Shaping a nanobody against CbpM

A tyrosine, with its broad ring and polar tip, stands on a helix of the target, the chaperone modulatory protein CbpM from Betaproteobacteria. Around it lies a largely helical surface of hydrophobic and charged side chains. Every structure and binding outcome here is a computer prediction, not a measurement.

Target sequence: MRTPNQRHSHEEWEHTTEEVDLKIVQLAVMCNIRLLEPGVINRVLDNDTSLCHSDHQGAFEQLRGMVFLHYEIQKRLAGELGAADAAEVVARVRQHLLVRVGTQLGTPR

Starting nanobody: QVQLQESGGGLVQAGGSLRLSCAVSGIKLRYAEVYWYRQAPGKQRELVAIITTDGDANYADSAKGRFTISRDNTKNTVYLQMDNLKPEDTAVYYCNAAIVLTDYWGQGTQVTVSS

Predicted structure:
Amino acid sequence: MRTPNQRHSHEEWEHTTEEVDLKIVQLAVMCNIRLLEPGVINRVLDNDTSLCHSDHQGAFEQLRGMVFLHYEIQKRLAGELGAADAAEVVARVRQHLLVRVGTQLGTPR
Amino acid sequence: QVQLQESGGGLVQAGGSLRLSCAVSGIKLRYAEVYWYRQAPGKQRELVAIITTDGDANYADSAKGRFTISRDNTKNTVYLQMDNLKPEDTAVYYCNAAIVLTDYWGQGTQVTVSS
Repeated sequence: MRTPNQRHSHEEWEHTTEEVDLKIVQLAVMCNIRLLEPGVINRVLDNDTSLCHSDHQGAFEQLRGMVFLHYEIQKRLAGELGAADAAEVVARVRQHLLVRVGTQLGTPR
Repeated sequence: QVQLQESGGGLVQAGGSLRLSCAVSGIKLRYAEVYWYRQAPGKQRELVAIITTDGDANYADSAKGRFTISRDNTKNTVYLQMDNLKPEDTAVYYCNAAIVLTDYWGQGTQVTVSS
């Protein structure tokens, strides 16, 4: 039996996750970074500033911050919703965004 | 290229133990959340365990108390220690590594638990 808060929390977490991930996409596009190319996200997280033109280093810093926020949200999701529900929320958001913007971020896997 | 390779499966008697490994190349595992799923014949794939980038673990009810997920970032490998195995644990076990907007799957390793 699910409480009203649990049902609203799933939808609220889904919206929150999507907002953060969309900002990640926007910042990656601004920096001309193809996040879906193998190894590129590792370089972003390792603070490889050569990925981004010097005029966009502020956006690059914001991109890194939003990626770390994405992981924090996933941790809170797993703690609040349980493992299976959290995985479902994350997978649903990922699929929705890849349909909309995957080509802007690089070759799909 | 990103590749995930599971190993450590096999045939084991009920009550026994196995340690599965998921070796990852092409991405740094420290930036990935890693999932173990399993799928028995004729059943839907089900989540077994998750390990976050911080090393926090969460388990499905069927795995709690018997299975332990861990990671070794220096070897770029995630493990699933399975203790007190039961025939109903028989399945193909898959690792799945998710990094931000994408994920990657291994081909799976068979675990067979005899009674």

Numbering runs sequentially along each chain, without an antibody scheme. Mutations are always in the binder, and each step is compared with the parent sequence, the best design so far.

Before I order I99Y with D103E, are they predicted to hurt binding? No, they help, and this becomes the parent sequence. In CDR3, Y99 still rests on target I41, and the longer E103 keeps the salt bridge to target R94. Binder L101 moves from target D21 to L97, a more natural partner for leucine, while binder I27 and V100 reach target G39 and H70. The credit cannot be split between the mutations.

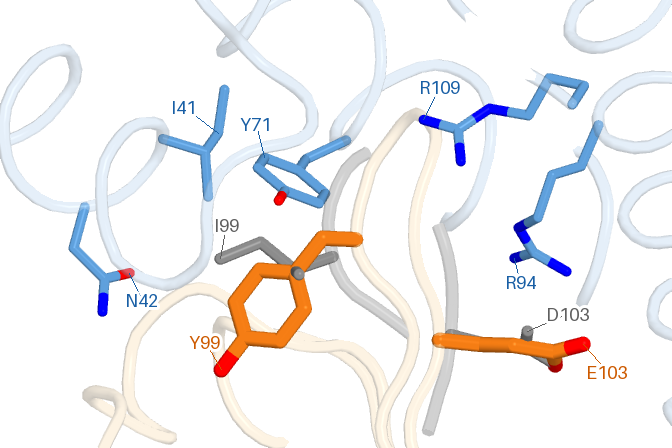
I99Y and D103E near target I41 and R94, with old side chains gray, new ones orange and target residues blue. In every panel, a dashed line is a polar contact in that particular model; a bond that most other predictions lack is treated as absent in the text.

Does T102E strengthen or weaken the modelled complex? It weakens it. This CDR3 position trades packing on target L36 for a hydrogen bond to the backbone of target G39, and binder Y99 slides from target I41 to N42. In this pose, the new bond apparently fails to repay the lost packing.

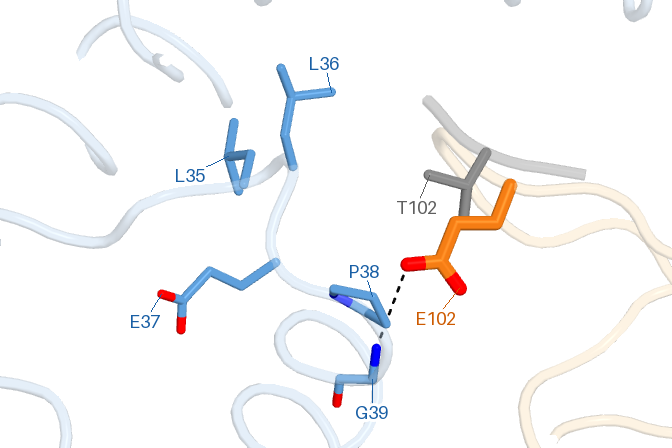
T102E beside the target loop from L35 to G39.

In which direction does I27H push predicted binding? Downward. The CDR1 isoleucine lies against target G39, whereas histidine packs and hydrogen-bonds with target N42. That looks a fair exchange, so the contacts leave the decline unexplained.

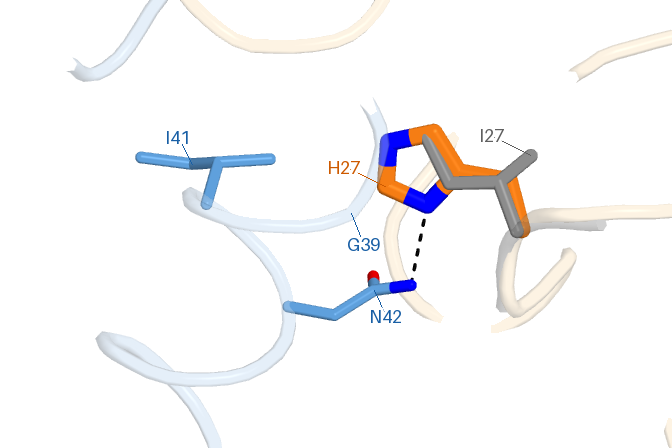
I27H with target G39, I41 and N42.

What is Y31R likely to do to binding? Likely diminish it. In CDR1, Y31 packs against target N42, L45 and D46 and hydrogen-bonds to D46. Arginine makes a salt bridge to D46 but stops packing on it, and binder K28 loses its own bridge there. The new charge may merely displace an existing partner.

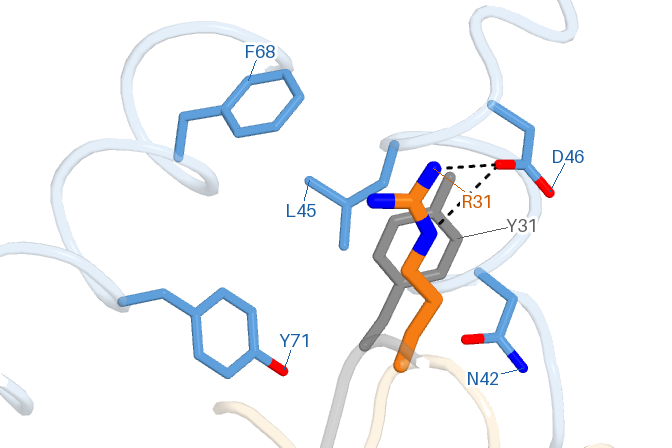
Y31R among target N42, L45, D46 and Y71.

How do Y31F and Y35F together affect the computed favourability of binding? It drops sharply. Both CDR1 rings keep their packing, F35 on target A87, but F31 has no hydroxyl to offer target D46. That missing hydrogen bond is a plausible cause, though neither mutation is tested alone.

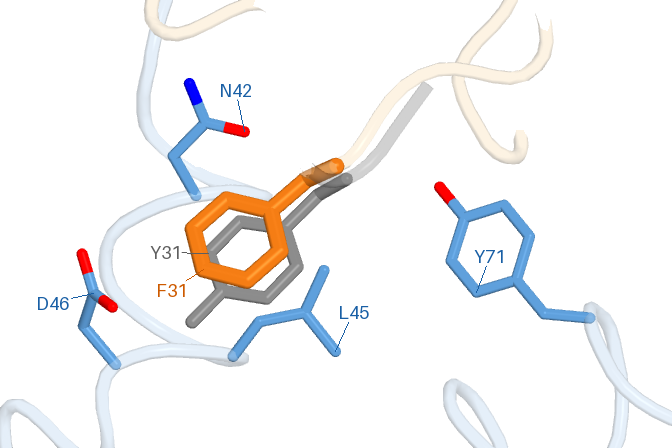
Y31F with target N42, L45, D46 and Y71.

Is Y59G with Y99H predicted to improve on the parent sequence? No, it is a long way backward. No reliable pose emerges, so there are no new contacts to read. Y59 in CDR2 only grazes target A83, but glycine could loosen the binder's backbone, and histidine offers target I41 a smaller, more polar ring.

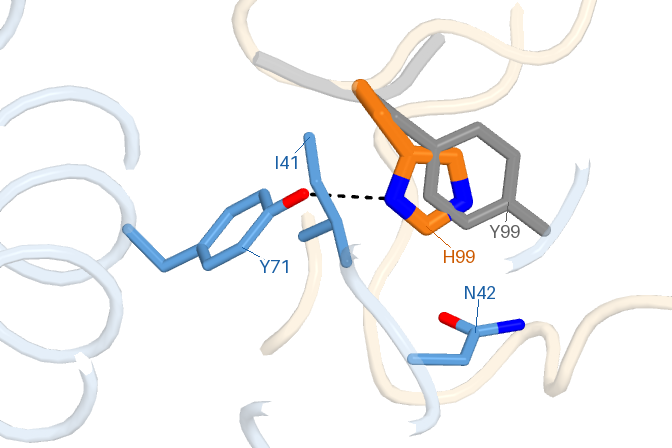
Y99H near target I41, N42 and Y71.

Should I expect Y35L with Y104Q to hurt binding? Yes, predicted binding suffers. L35 hardly reaches target A87, where tyrosine packed, and Q104 in CDR3 gives up a faint touch on target P38. A small alanine may need a large partner to close the gap, although either mutation could be responsible.

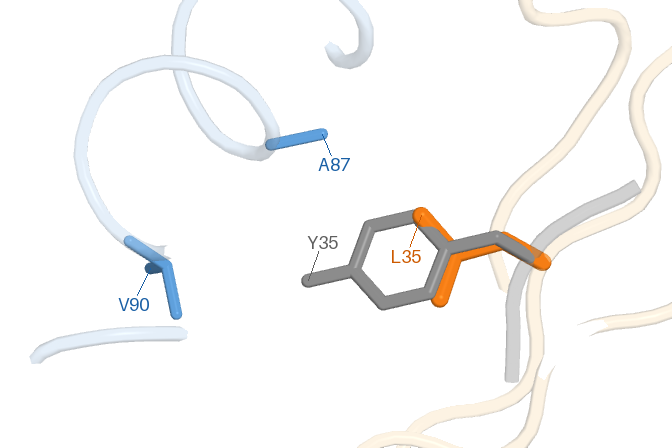
Y35L facing target A87 and V90.

Do E33K and N58S make the predicted complex stronger or weaker? Much weaker, and the binder's placement becomes uncertain. In the parent sequence, E33 in CDR1 packs on target Q74, and N58 in CDR2 on target A78 and A83. A positive charge near target K75 could be unwelcome, or serine too short, but these are guesses.

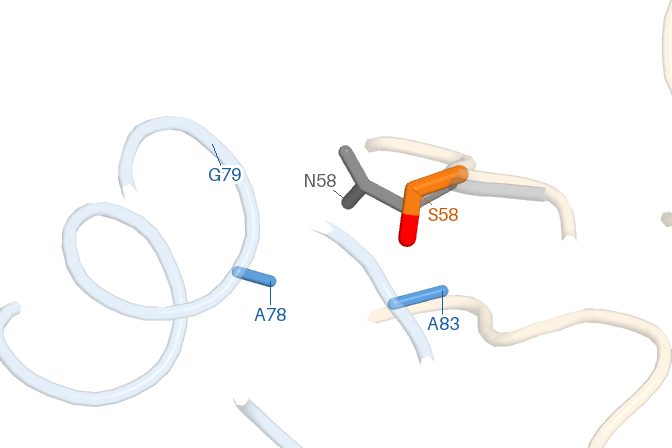
N58S near target A78, G79 and A83, with the variant laid onto the earlier design's pose.

Which way does D56N move computed binding? Hardly at all, so the parent sequence stays. Removing this CDR2 charge reduces a salt bridge with target K75 to a glancing contact. The bridge seems dispensable, perhaps because binder D54 also pairs with that lysine.

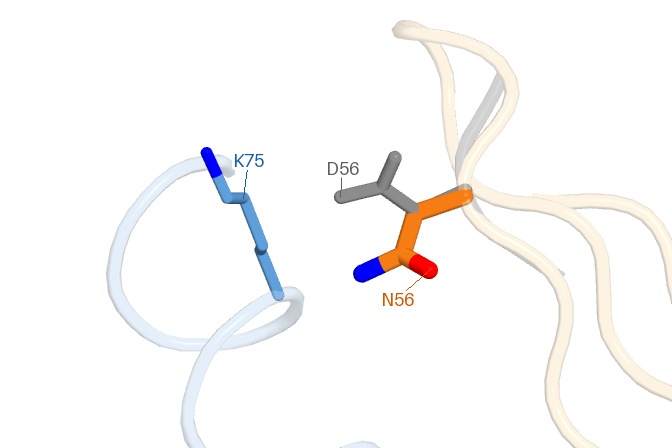
D56N beside target K75.

What are Y31S and Y99H likely to do to binding? Likely reduce it. S31 hydrogen-bonds to target N42 and keeps the backbone bond to target Y71, but loses tyrosine's packing and its bond to target D46. H99 stays on target I41 and adds a hydrogen bond to Y71. Blame is not isolated, but every replacement of Y31 has now appeared in a poorer design.

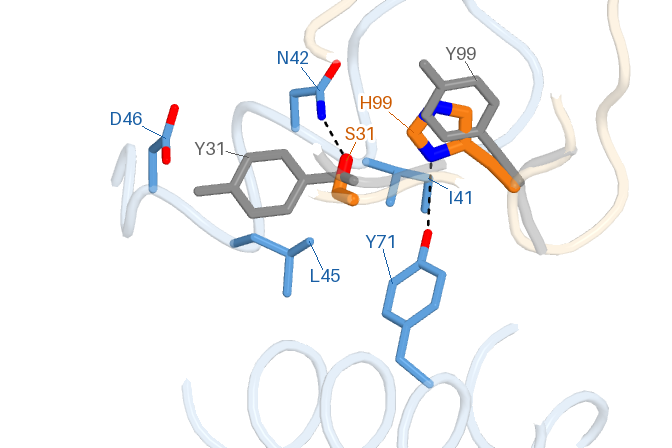
Y31S and Y99H among target I41, N42, L45, D46 and Y71.

How does E33D affect the predicted favourability of binding? It is essentially unaffected, and the mutation is not kept. The shorter acid only brushes target Y71 and Q74, suggesting that glutamate's packing on Q74 contributes little.

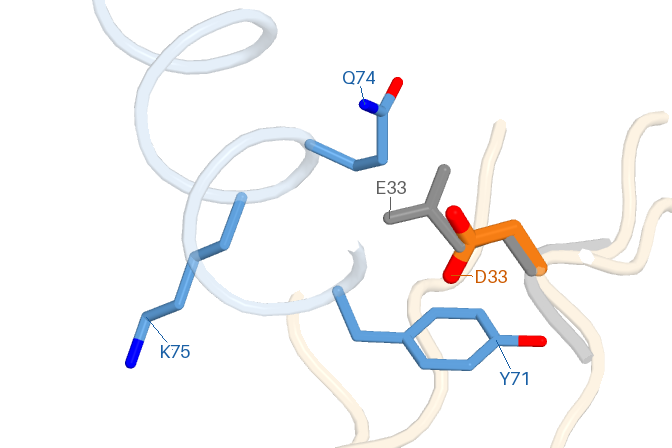
E33D near target Y71, Q74 and K75.

Would Y99K with V100Y be a predicted improvement? No, it is far worse, with no dependable pose. In the parent sequence, these CDR3 residues cover target I41, I24 and H70. Lysine may bring charge onto a hydrophobic patch, and tyrosine may crowd the space that valine fills.

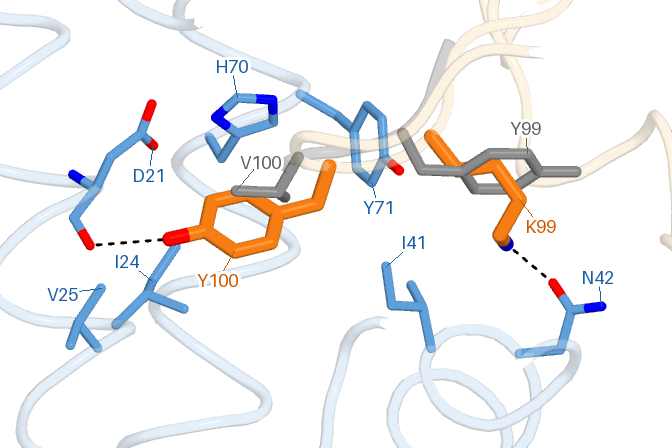
Y99K and V100Y with target I24, I41, H70 and Y71.

Before I order T53V with T102E, do they harm predicted binding? No, they improve it, and both carry forward. V53 in CDR2 keeps threonine's packing on target Y71 with a wholly nonpolar side chain. E102 now packs on target P38 and hydrogen-bonds to the backbone of G39, V40 and I41, where a helix begins and exposed amide groups typically welcome an acid. Binder V100 also gains a backbone bond to target R94. Since T102E alone weakened the same parent sequence, T53V makes the difference, though whether it would help on its own is untested.

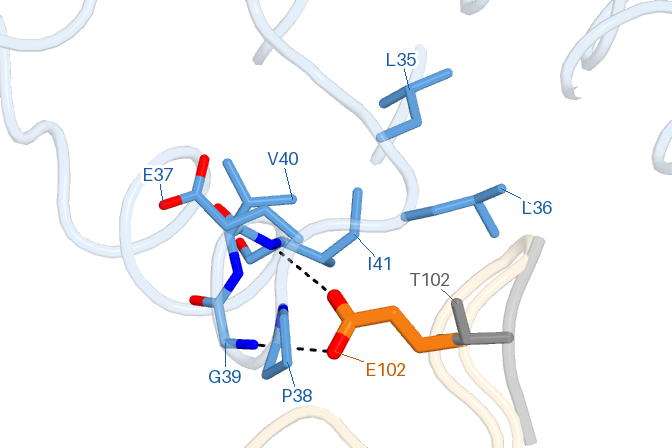
T102E beside target P38, G39, V40 and I41.

Does E33T strengthen or weaken the modelled complex? It strengthens it and joins the parent sequence. Glutamate rested against target Y71 and Q74, while threonine hydrogen-bonds to Q74. As the similarly short aspartate changed little earlier, the gain probably comes from the neutral hydroxyl more than from size.

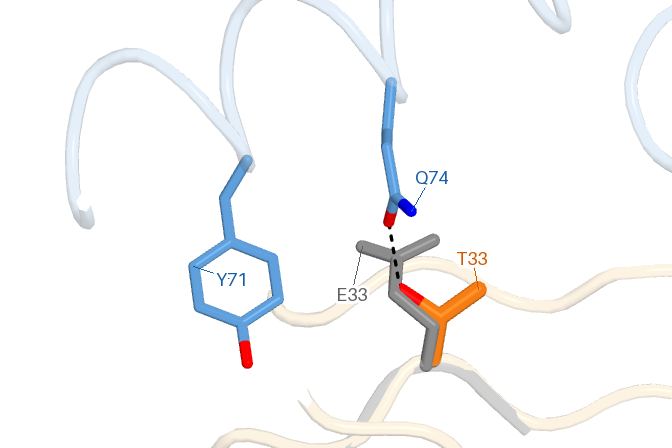
E33T with target Y71 and Q74.

In which direction do R30G and Y59S push predicted binding? Steeply downward. R30 in CDR1 and Y59 only skim target D46 and A83, and their replacements make no lasting contact. Yet binder I27 leaves target G39, and binder K28 and Y31 lose contacts with target N42. The replaced residues may support the binder's shape from the edge of the interface.

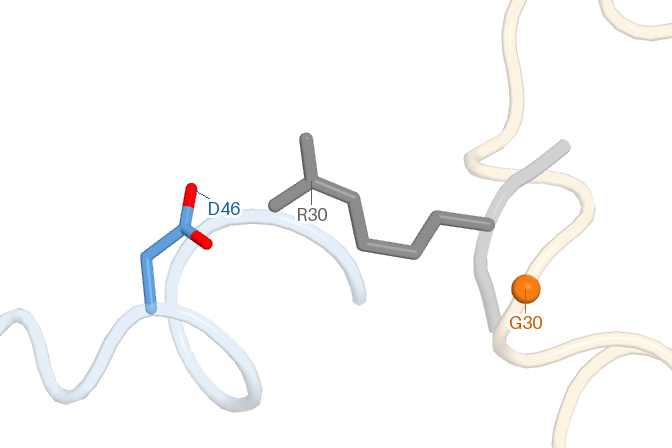
R30G near target D46.

What will V53S with N58K probably do to binding? Probably diminish it greatly. Serine all but loses valine's packing on target Y71. K58 still lies on target A78 and A83, but binder D56 loses its bridge to target K75. Given the neutral D56N result, lost packing or the added positive charge seems a likelier cause than that bridge.

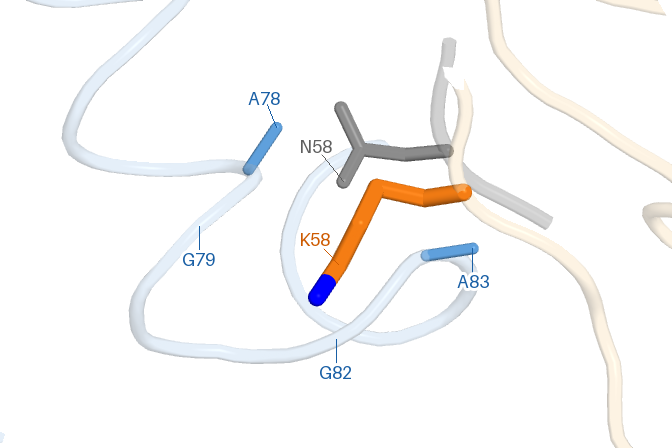
N58K near target A78, G79 and A83.

How is the computed favourability of binding affected by N58Y? It goes up, and the mutation is kept. Tyrosine packs on target A78 but gives up asparagine's contact with A83. A broad ring may cover this small-residue surface better, though the contacts alone do not show why it wins.

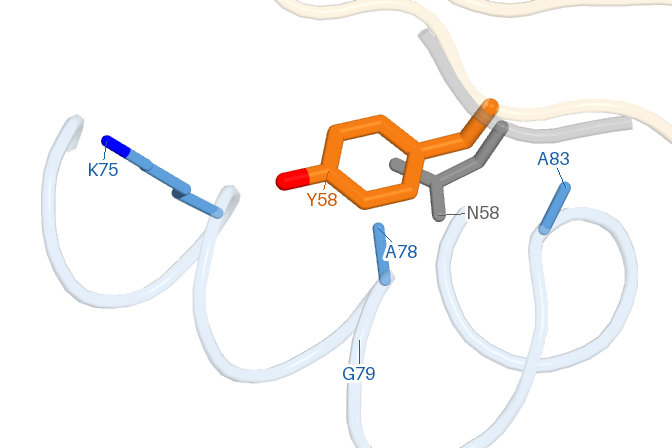
N58Y with target K75, A78, G79 and A83.

The best design carries E33T, T53V, N58Y, I99Y, T102E and D103E. It is predicted to bind far better than the start, with a confidently modelled interface.

Final nanobody: QVQLQESGGGLVQAGGSLRLSCAVSGIKLRYATVYWYRQAPGKQRELVAIITVDGDAYYADSAKGRFTISRDNTKNTVYLQMDNLKPEDTAVYYCNAAYVLEEYWGQGTQVTVSS

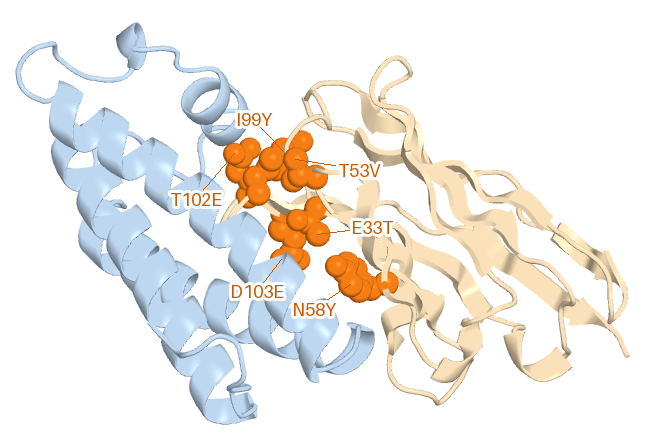
The final complex, with the target pale blue, the binder pale orange and side chains that differ from the start as orange spheres.

So what does this target want from a binder? In CDR1, the predictions favor tyrosine at 31, packing on target N42 and L45 and bonding to D46, with isoleucine at 27, threonine at 33 for target Q74 and tyrosine at 35 over target A87. In CDR2, they favor valine at 53 against target Y71 and tyrosine at 58 on target A78. Acids at 54 and 56 meet target K75, though the charge at 56 appears optional.

In CDR3, the favored design sets Y99, V100 and L101 against the hydrophobic surface of target I24, I41, L97 and L98. Its E103 pairs with target R94, and its E102 binds the target backbone around G39 to I41, a mutation favored only alongside V53.

The predictions argue against replacing Y31 or putting histidine at 27. On evidence from paired mutations only, they also discourage lysine at 33, 58 or 99, a bulky ring at 100, and trimming R30, Y35 or Y59, even where a residue scarcely meets the target.